The target is a DUF3601 domain-containing protein from Mucilaginibacter.

Target sequence: MSSDEFNKLGYHKKTEAVLTGTFLADRLTDHFYVKLYNLDNFYIEVFFDDRSHLIVKFRAFEHTLFVLPYLEEVKIAV

Starting antibody Fv: VH: QVQLVQSGAEVKKPGASVKVSCKAFGYTFIMYNIHWVRQAPGQGLEWVGWIDPNKGYTNYAQKFQGRVTMTRDTSISTAYMELSRLRSDDTAVYYCAREAEATNALDIWGQGTMVTVSS VL: DIQMTQSPSSVSASVGDRVTIACRASESINIYLNWYQQRPGKAPQLLIYAASYLESGVPSRFSGSGSGTDFTLTINSLQPEDFATYYCQQDPDDPFTFGGGTKLEIK

This is the structural model for those sequences.
């Protein structure tokens, strides 16, 4: 599956596709918990609302620049 | 310091085309989708479409299919919207707006570009 | 397409008043509703996202509530700068649709 094909899926199908992928990392934002997955040749971020635990957004990407926030959590540990 | 700066006002005749630019400052341009929203004088907001600046993927409102083209130049952090075969009812302020990271909310808006179509 | 209905279309109020603006979706959008403020002659600005989260820098007198199809924006103790037009918007799926707006005018 390509990232373009993933982006065209409905919400339920996106959730199913993510479950076939590999969990890589997570991070926190102000109001959202974010899980990073690898599926085939691309990455998917799944944004969860911290209050309701509902998925609010999927973001598919191929560019490794989007991985930087997950690496920065290691730097903050001091 | 995060901002979107749009090109200046345009006056066009019916049947012409217009291309509006939207330059991003203060953030990594390819990481956020850019939406285009228009507002006719005295009217509400109307969604035109969005572009993914990383891949150039676009999605247009059905009303604008075949007349709108959204592009970008990542080397200068600039998005573009071109609307062709202009009509008088295309007279509006055209906004670019950045989609937020975690939701599809539009968290940063350009100042708007007035496009006037008159015969 | 999801239709967004705002009410009232306009409201007249005084500084210090409490105002409530309603937005209704034609089908359930869960919490995926945003509120924007547009002052005269200005671009819209995001106020509230995900039904109830305040955008950074938005005063605490603004609040949002609701889920499913029925949502409200409340302004406690109106200030002069709050006289503007307010738009709701659904964001779960394209086409992204806006409500018709509610114009808040000084009495």
């Amino acid at each position: 599956m390509s990232s373009d094909e993933f982006n065209k899926l409905g919400y339920h199908k996106k959730t199913e596709a993510v479950l076939t992928g590999t969990f890589l990392a997570d991070r926190l934002t102000d109001h959202f918990y974010v899980k990073l997955y690898n599926l085939d040749n691309f990455y998917i971020e799944v944004f969860f609302d911290d209050r309701s635990h509902l998925i609010v957004k999927f973001r598919a990407f191929e560019h490794t620049l989007f991985v930087l926030p997950y690496l920065e959590e290691v730097k903050i540990a001091v | 310091q995060v901002q979107l700066v749009q090109s200046g006002a345009e006056v066009k005749k019916p049947g012409a085309s217009v291309k509006v630019s939207c330059k991003a400052f203060g953030y990594t341009f390819i990481m956020y989708n850019i939406h285009w929203v228009r507002q006719a004088p005295g009217q509400g907001l109307e969604w035109v479409g969005w572009i993914d600046p990383n891949k150039g993927y676009t999605n247009y409102a059905q009303k604008f299919q075949g007349r709108v083209t959204m592009t970008r130049d990542t080397s200068i952090s600039t998005a573009y919207m071109e609307l062709s075969r202009l009509r008088s009812d295309d007279t509006a302020v055209y906004y670019c707006a950045r989609e937020a990271e975690a939701t599809n909310a539009l968290d940063i808006w350009g100042q708007g570009t007035m496009v006037t179509v008159s015969s | 397409d999801i239709q967004m209905t705002q009410s009232p279309s306009s409201v007249s109020a005084s500084v210090g008043d409490r105002v409530t603006i309603a937005c209704r979706a034609s089908e359930s959008i869960n919490i995926y509703l945003n509120w924007y403020q547009q002052r005269p002659g200005k671009a819209p600005q995001l106020l509230i996202y995900a039904a109830s989260y305040l955008e950074s820098g938005v005063p605490s007198r603004f609040s949002g509530s609701g889920s499913g199809t029925d949502f409200t924006l409340t302004i406690n103790s109106l200030q002069p700068e709050d006289f503007a037009t307010y738009y709701c918007q659904q964001d779960p799926d394209d086409p992204f649709t806006f409500g018709g707006g509610t114009k808040l005018e000084i009495k």

All structures and effects described here are model-based predictions, and none has been tested experimentally.

The first mutant is Y to W at position 49 of the light chain, numbering each chain sequentially. It is predicted to be severely damaging. The original tyrosine, a framework residue, rests against target H31 and F32. Tryptophan may be too bulky for that space, but the mutant cannot be placed reliably on the target, so this remains an inference.

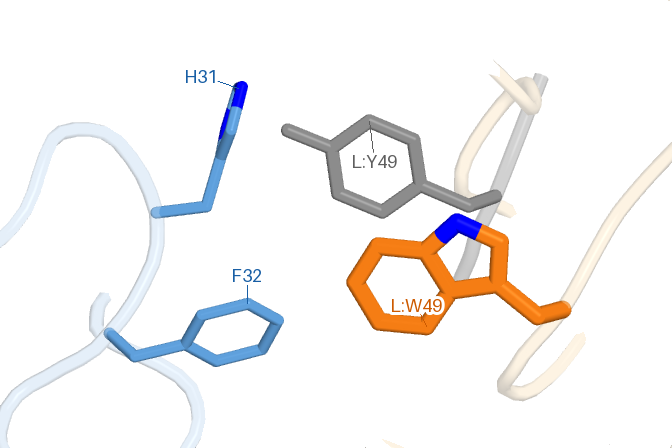
Y to W at light position 49 beside target H31 and F32, with the old side chain gray, the new one orange and target residues blue. Here and below, any dashes link polar atoms that lie close in one sampled model; some don't hold up in repeat predictions, and the text doesn't count them.

Next comes E to N at position 101, in heavy CDR3. The result is a large predicted loss against the starting design. The glutamate forms salt bridges with target R27 and R59, touches F47 and makes a backbone hydrogen bond to K57. Losing its charge and reach may matter in this background, although there is no dependable structure to confirm it.

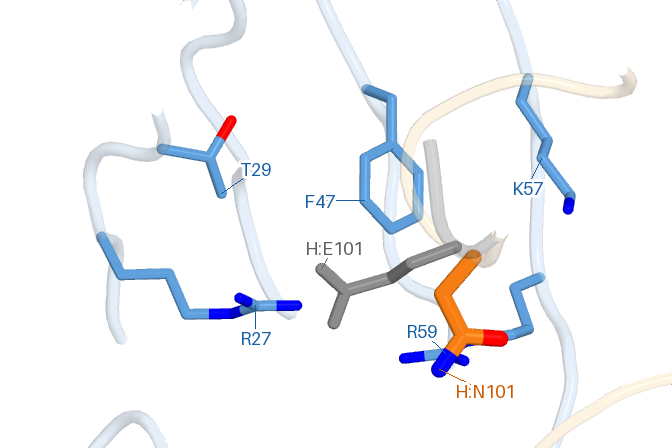
E to N at heavy position 101, laid onto the earlier design's pose, with target R27, T29, F47, K57 and R59.

Now we take two heavy-chain replacements together, M to V at position 31 and T to Y at position 103. This mutant is predicted to bind much more weakly. The methionine, in CDR1, lies against target L65 and F66, while the threonine, in CDR3, touches target F32 and has a backbone hydrogen bond to K57. Valine could be too short or tyrosine too large, but no clear binding mode emerges, and we cannot separate the two.

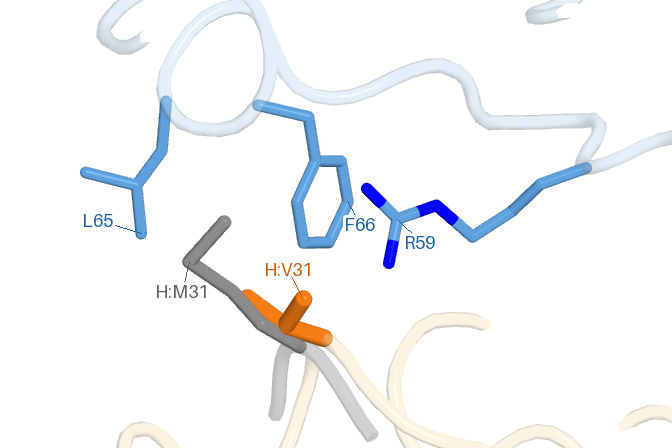
M to V at heavy position 31, with target R59, L65 and F66.

Another pair combines E to I at heavy position 99 with Y to Q at light position 53. It is computed to be strongly unfavorable. The glutamate forms a salt bridge with target K57, and the tyrosine lies across target H31, F32, D49 and R51, hydrogen bonding to the latter two. Removing either the charge or the ring could be costly, though the mutant's own contacts are uncertain.

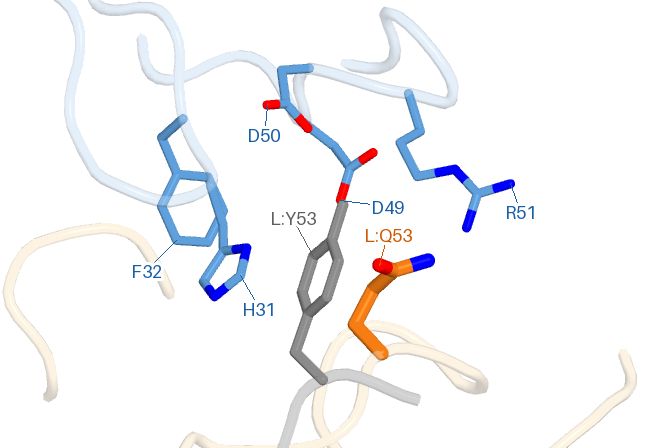
Y to Q at light position 53, with target H31, F32, D49, D50 and R51.

Still on the starting design, we have Y to N at position 32, in light CDR1. It is predicted to bind much more tightly and becomes the best design so far. Asparagine keeps the hydrogen bond to the backbone of target I55 but gives up the ring's contact with V56. Heavy T103 now reaches that valine, heavy N104 meets target K57, and light I31 meets target L54.

A smaller side chain may let the surrounding loops settle closer. That apparently outweighs the loss of links from heavy M31 to target R59, heavy K55 to target D4, and light Y49 to target H31.

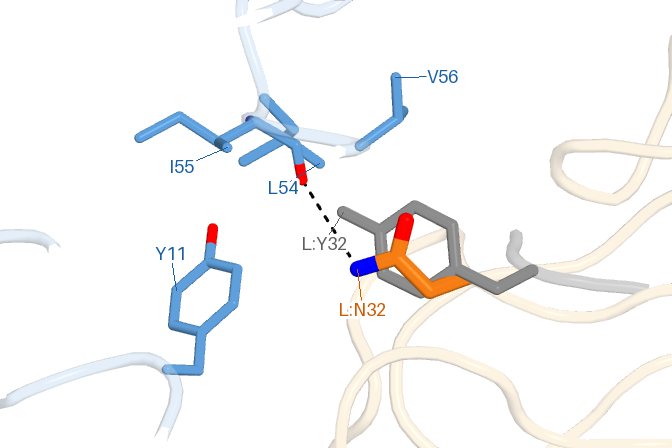
Y to N at light position 32, with target Y11, L54, I55 and V56.

With light N32 carried forward, the next mutant has E to D at position 101 and T to D at position 103, both heavy. It is predicted to bind worse. Both positions keep their backbone hydrogen bonds to target K57, and heavy D101 still pairs with target R59. However, the salt bridge to target R27 disappears, as does the threonine's packing against target F32 and V56. Aspartate may suit that nonpolar patch poorly, but either replacement could be responsible.

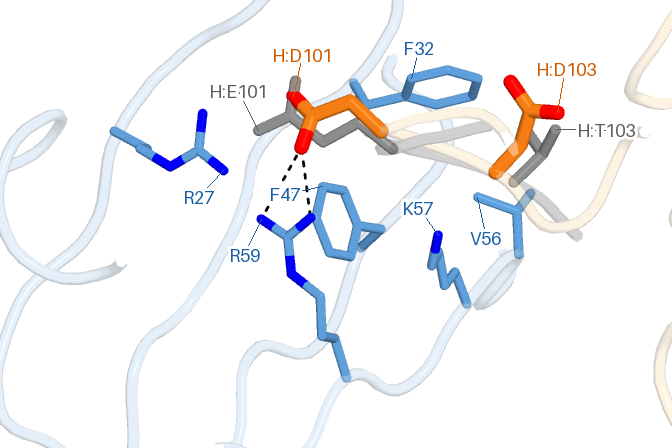
E to D at heavy position 101 and T to D at heavy position 103, with target R27, F32, F47, V56, K57 and R59.

We return to E to N at heavy position 101, now alongside light N32. This time it is predicted to be tolerated, with no clear change, and we keep the glutamate. Asparagine loses both salt bridges, yet hydrogen bonds to target R59 and preserves the backbone bond to K57. The charge therefore seems dispensable here, and the earlier large loss shows how much a replacement can depend on the rest of the antibody.

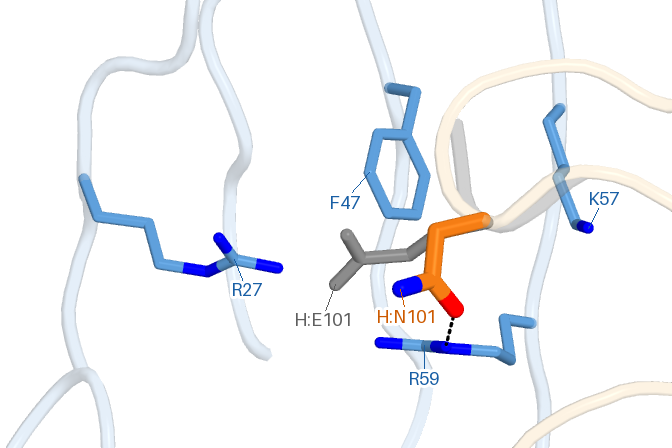
E to N at heavy position 101, with target R27, F47, K57 and R59.

In light CDR2, consider Y to P at position 53. This is predicted to be damaging. Proline touches only target R51, giving up the contacts with H31 and F32 and the hydrogen bond to D49. Farther away, heavy T103 leaves target V56, and light N32 loses its bond to target I55. The small, rigid residue probably both uncovers the patch and shifts the fit.

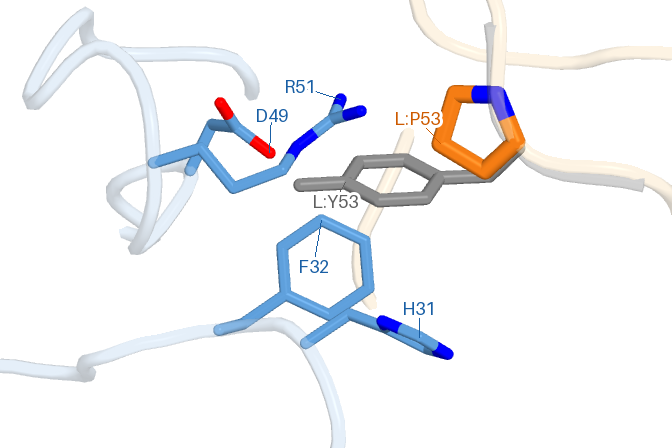
Y to P at light position 53, with target H31, F32, D49 and R51.

The next mutant joins M to F at heavy position 31 with Y to M at light position 53. It gives a predicted loss against the best design so far. Phenylalanine meets target L65 and F66 as its predecessor did, whereas light M53 retains only target H31 and cannot supply the hydroxyl that bonded to D49. The contacts point toward the missing tyrosine, although the pair does not isolate it.

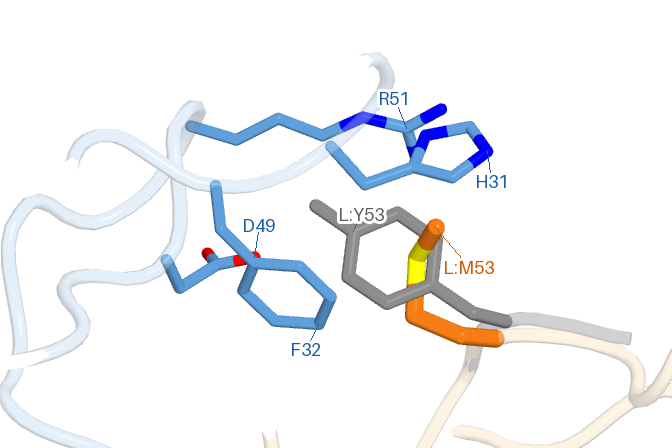
Y to M at light position 53, with target H31, F32, D49 and R51.

On the heavy chain, we now have K to H at position 55 with A to L at position 102. The pair is predicted to be advantageous, and both carry forward. In CDR2, histidine trades the salt bridge with target E62 for packing against F61 and E62 and a hydrogen bond to the E62 backbone. Nearby heavy Y57 also gains a bond to that glutamate.

In CDR3, leucine keeps target F32 and F47 and extends to T29. Fuller packing may offset the contacts lost between heavy M31 and target L65 and between heavy E101 and target R59, but we cannot credit either replacement alone.

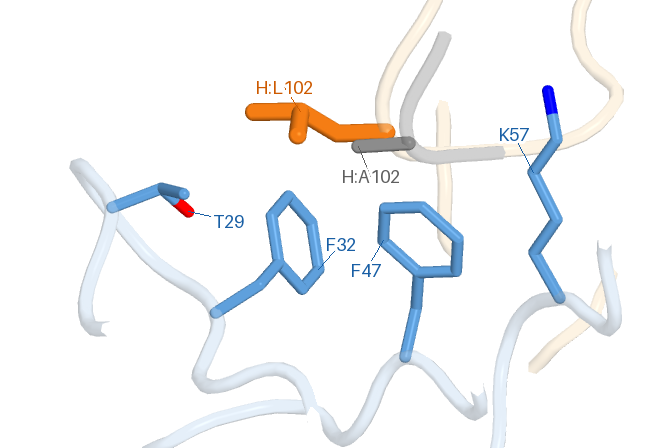
A to L at heavy position 102, with target T29, F32, F47 and K57.

What about E to A at heavy position 99? This mutant is predicted to bind more weakly. The salt bridge to target K57 is gone, and alanine makes no lasting contact in its place. A new hydrogen bond from heavy Y57 to target S3 apparently does not compensate, which suggests that the target's lysine favors an acidic partner.

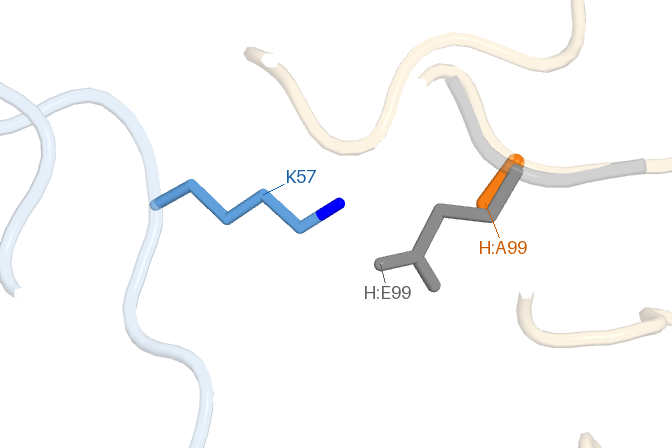
E to A at heavy position 99, with target K57.

Moving to heavy CDR1, we have I to G at position 30. It is computed to be about neutral and is not retained. Isoleucine only grazes target L65 and F66, and glycine has no persistent contact, so there was probably little to lose.

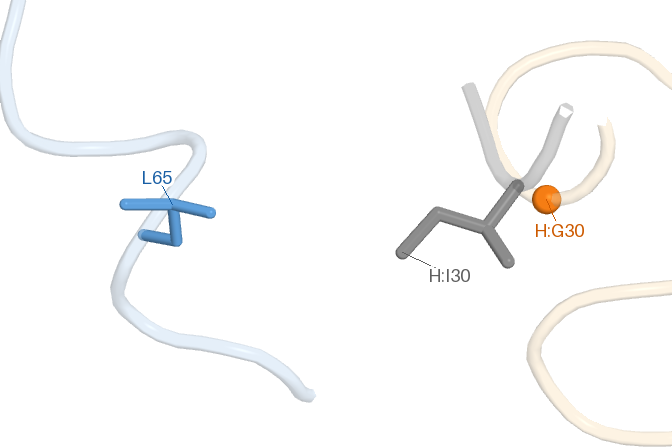
I to G at heavy position 30, with target L65.

Then comes L to D at heavy position 102. It is predicted to be tolerated, without a clear gain, so leucine stays. Aspartate still lies against target F32 and F47 and now hydrogen bonds to T29, while heavy E101 recovers its salt bridge with target R59. These polar interactions may balance the cost of putting a charge beside aromatic rings.

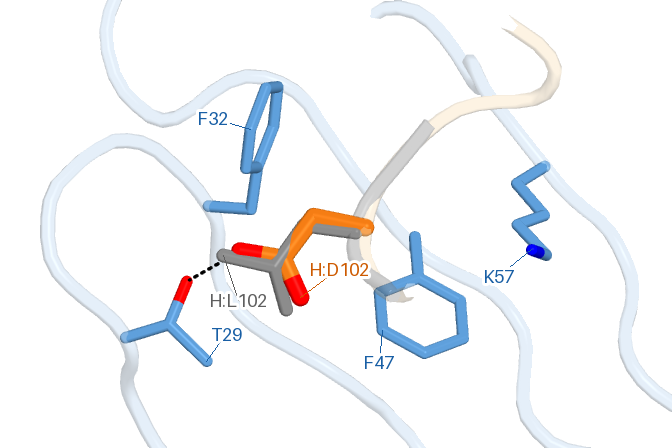
L to D at heavy position 102, with target T29, F32, F47 and K57.

In light CDR3, the replacement is P to I at position 92. This is a predicted gain and gives us a new best design so far. Both residues rest against target Y11, while light N32 moves its hydrogen bond from the backbone of target I55 to that of V56. Isoleucine may fit the ring better or free the loop from proline's constraint, but the contacts alone do not explain the gain.

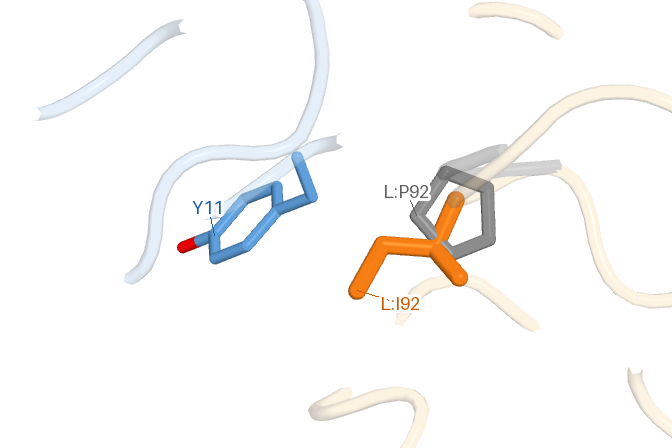
P to I at light position 92, with target Y11.

On that design, we look at Y to N at position 57, in heavy CDR2. Predicted binding is essentially unchanged, and tyrosine stays. Both side chains touch target D4, and asparagine exchanges a hydrogen bond to target E62 for one to D4, plausibly an even trade.

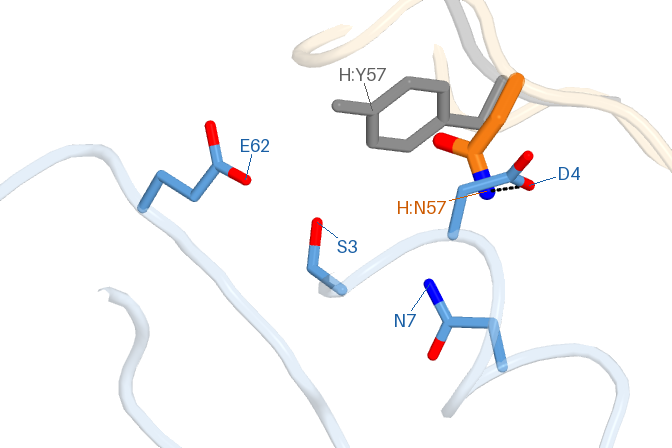
Y to N at heavy position 57, with target S3, D4, N7 and E62.

The best design overall carries Y to N at light position 32, P to I at light position 92, K to H at heavy position 55 and A to L at heavy position 102. It is predicted to bind far better than the start, with a confidently modelled interface.

Its sequence is: VH: QVQLVQSGAEVKKPGASVKVSCKAFGYTFIMYNIHWVRQAPGQGLEWVGWIDPNHGYTNYAQKFQGRVTMTRDTSISTAYMELSRLRSDDTAVYYCAREAELTNALDIWGQGTMVTVSS VL: DIQMTQSPSSVSASVGDRVTIACRASESININLNWYQQRPGKAPQLLIYAASYLESGVPSRFSGSGSGTDFTLTINSLQPEDFATYYCQQDIDDPFTFGGGTKLEIK

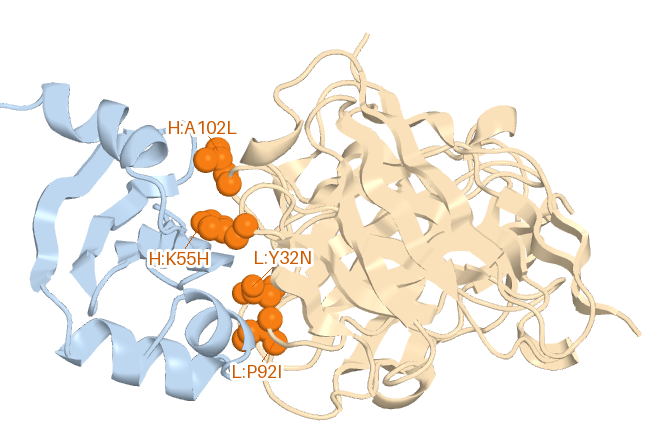
The whole final complex, with the target pale blue, the antibody pale orange and side chains that differ from the start as orange spheres.

So what does this target want from a binder? The predictions favor a heavy CDR3 that holds target K57 with an acidic side chain at position 99 and backbone hydrogen bonds from positions 100, 101 and 103. They favor threonine at heavy 103 against target F32 and V56, tyrosine at light 49 beside the same phenylalanine, and tyrosine at light 53, combining broad packing with hydrogen bonds to target D49 and R51.

Around this core, they favor a compact polar residue at light 32 that bonds to the target backbone, isoleucine at light 92 against target Y11, and, as a pair, heavy H55 by target F61 and E62 and heavy L102 by target T29, F32 and F47. Heavy 30, 57 and 102 each tolerate a quite different side chain, while tolerance at heavy 101 depends on the background. The predictions argue against enlarging light 49 to tryptophan, removing the aromatic ring at light 53 or dropping the charge at heavy 99. On the weaker evidence of paired replacements, they also discourage bulk or negative charge at heavy 103.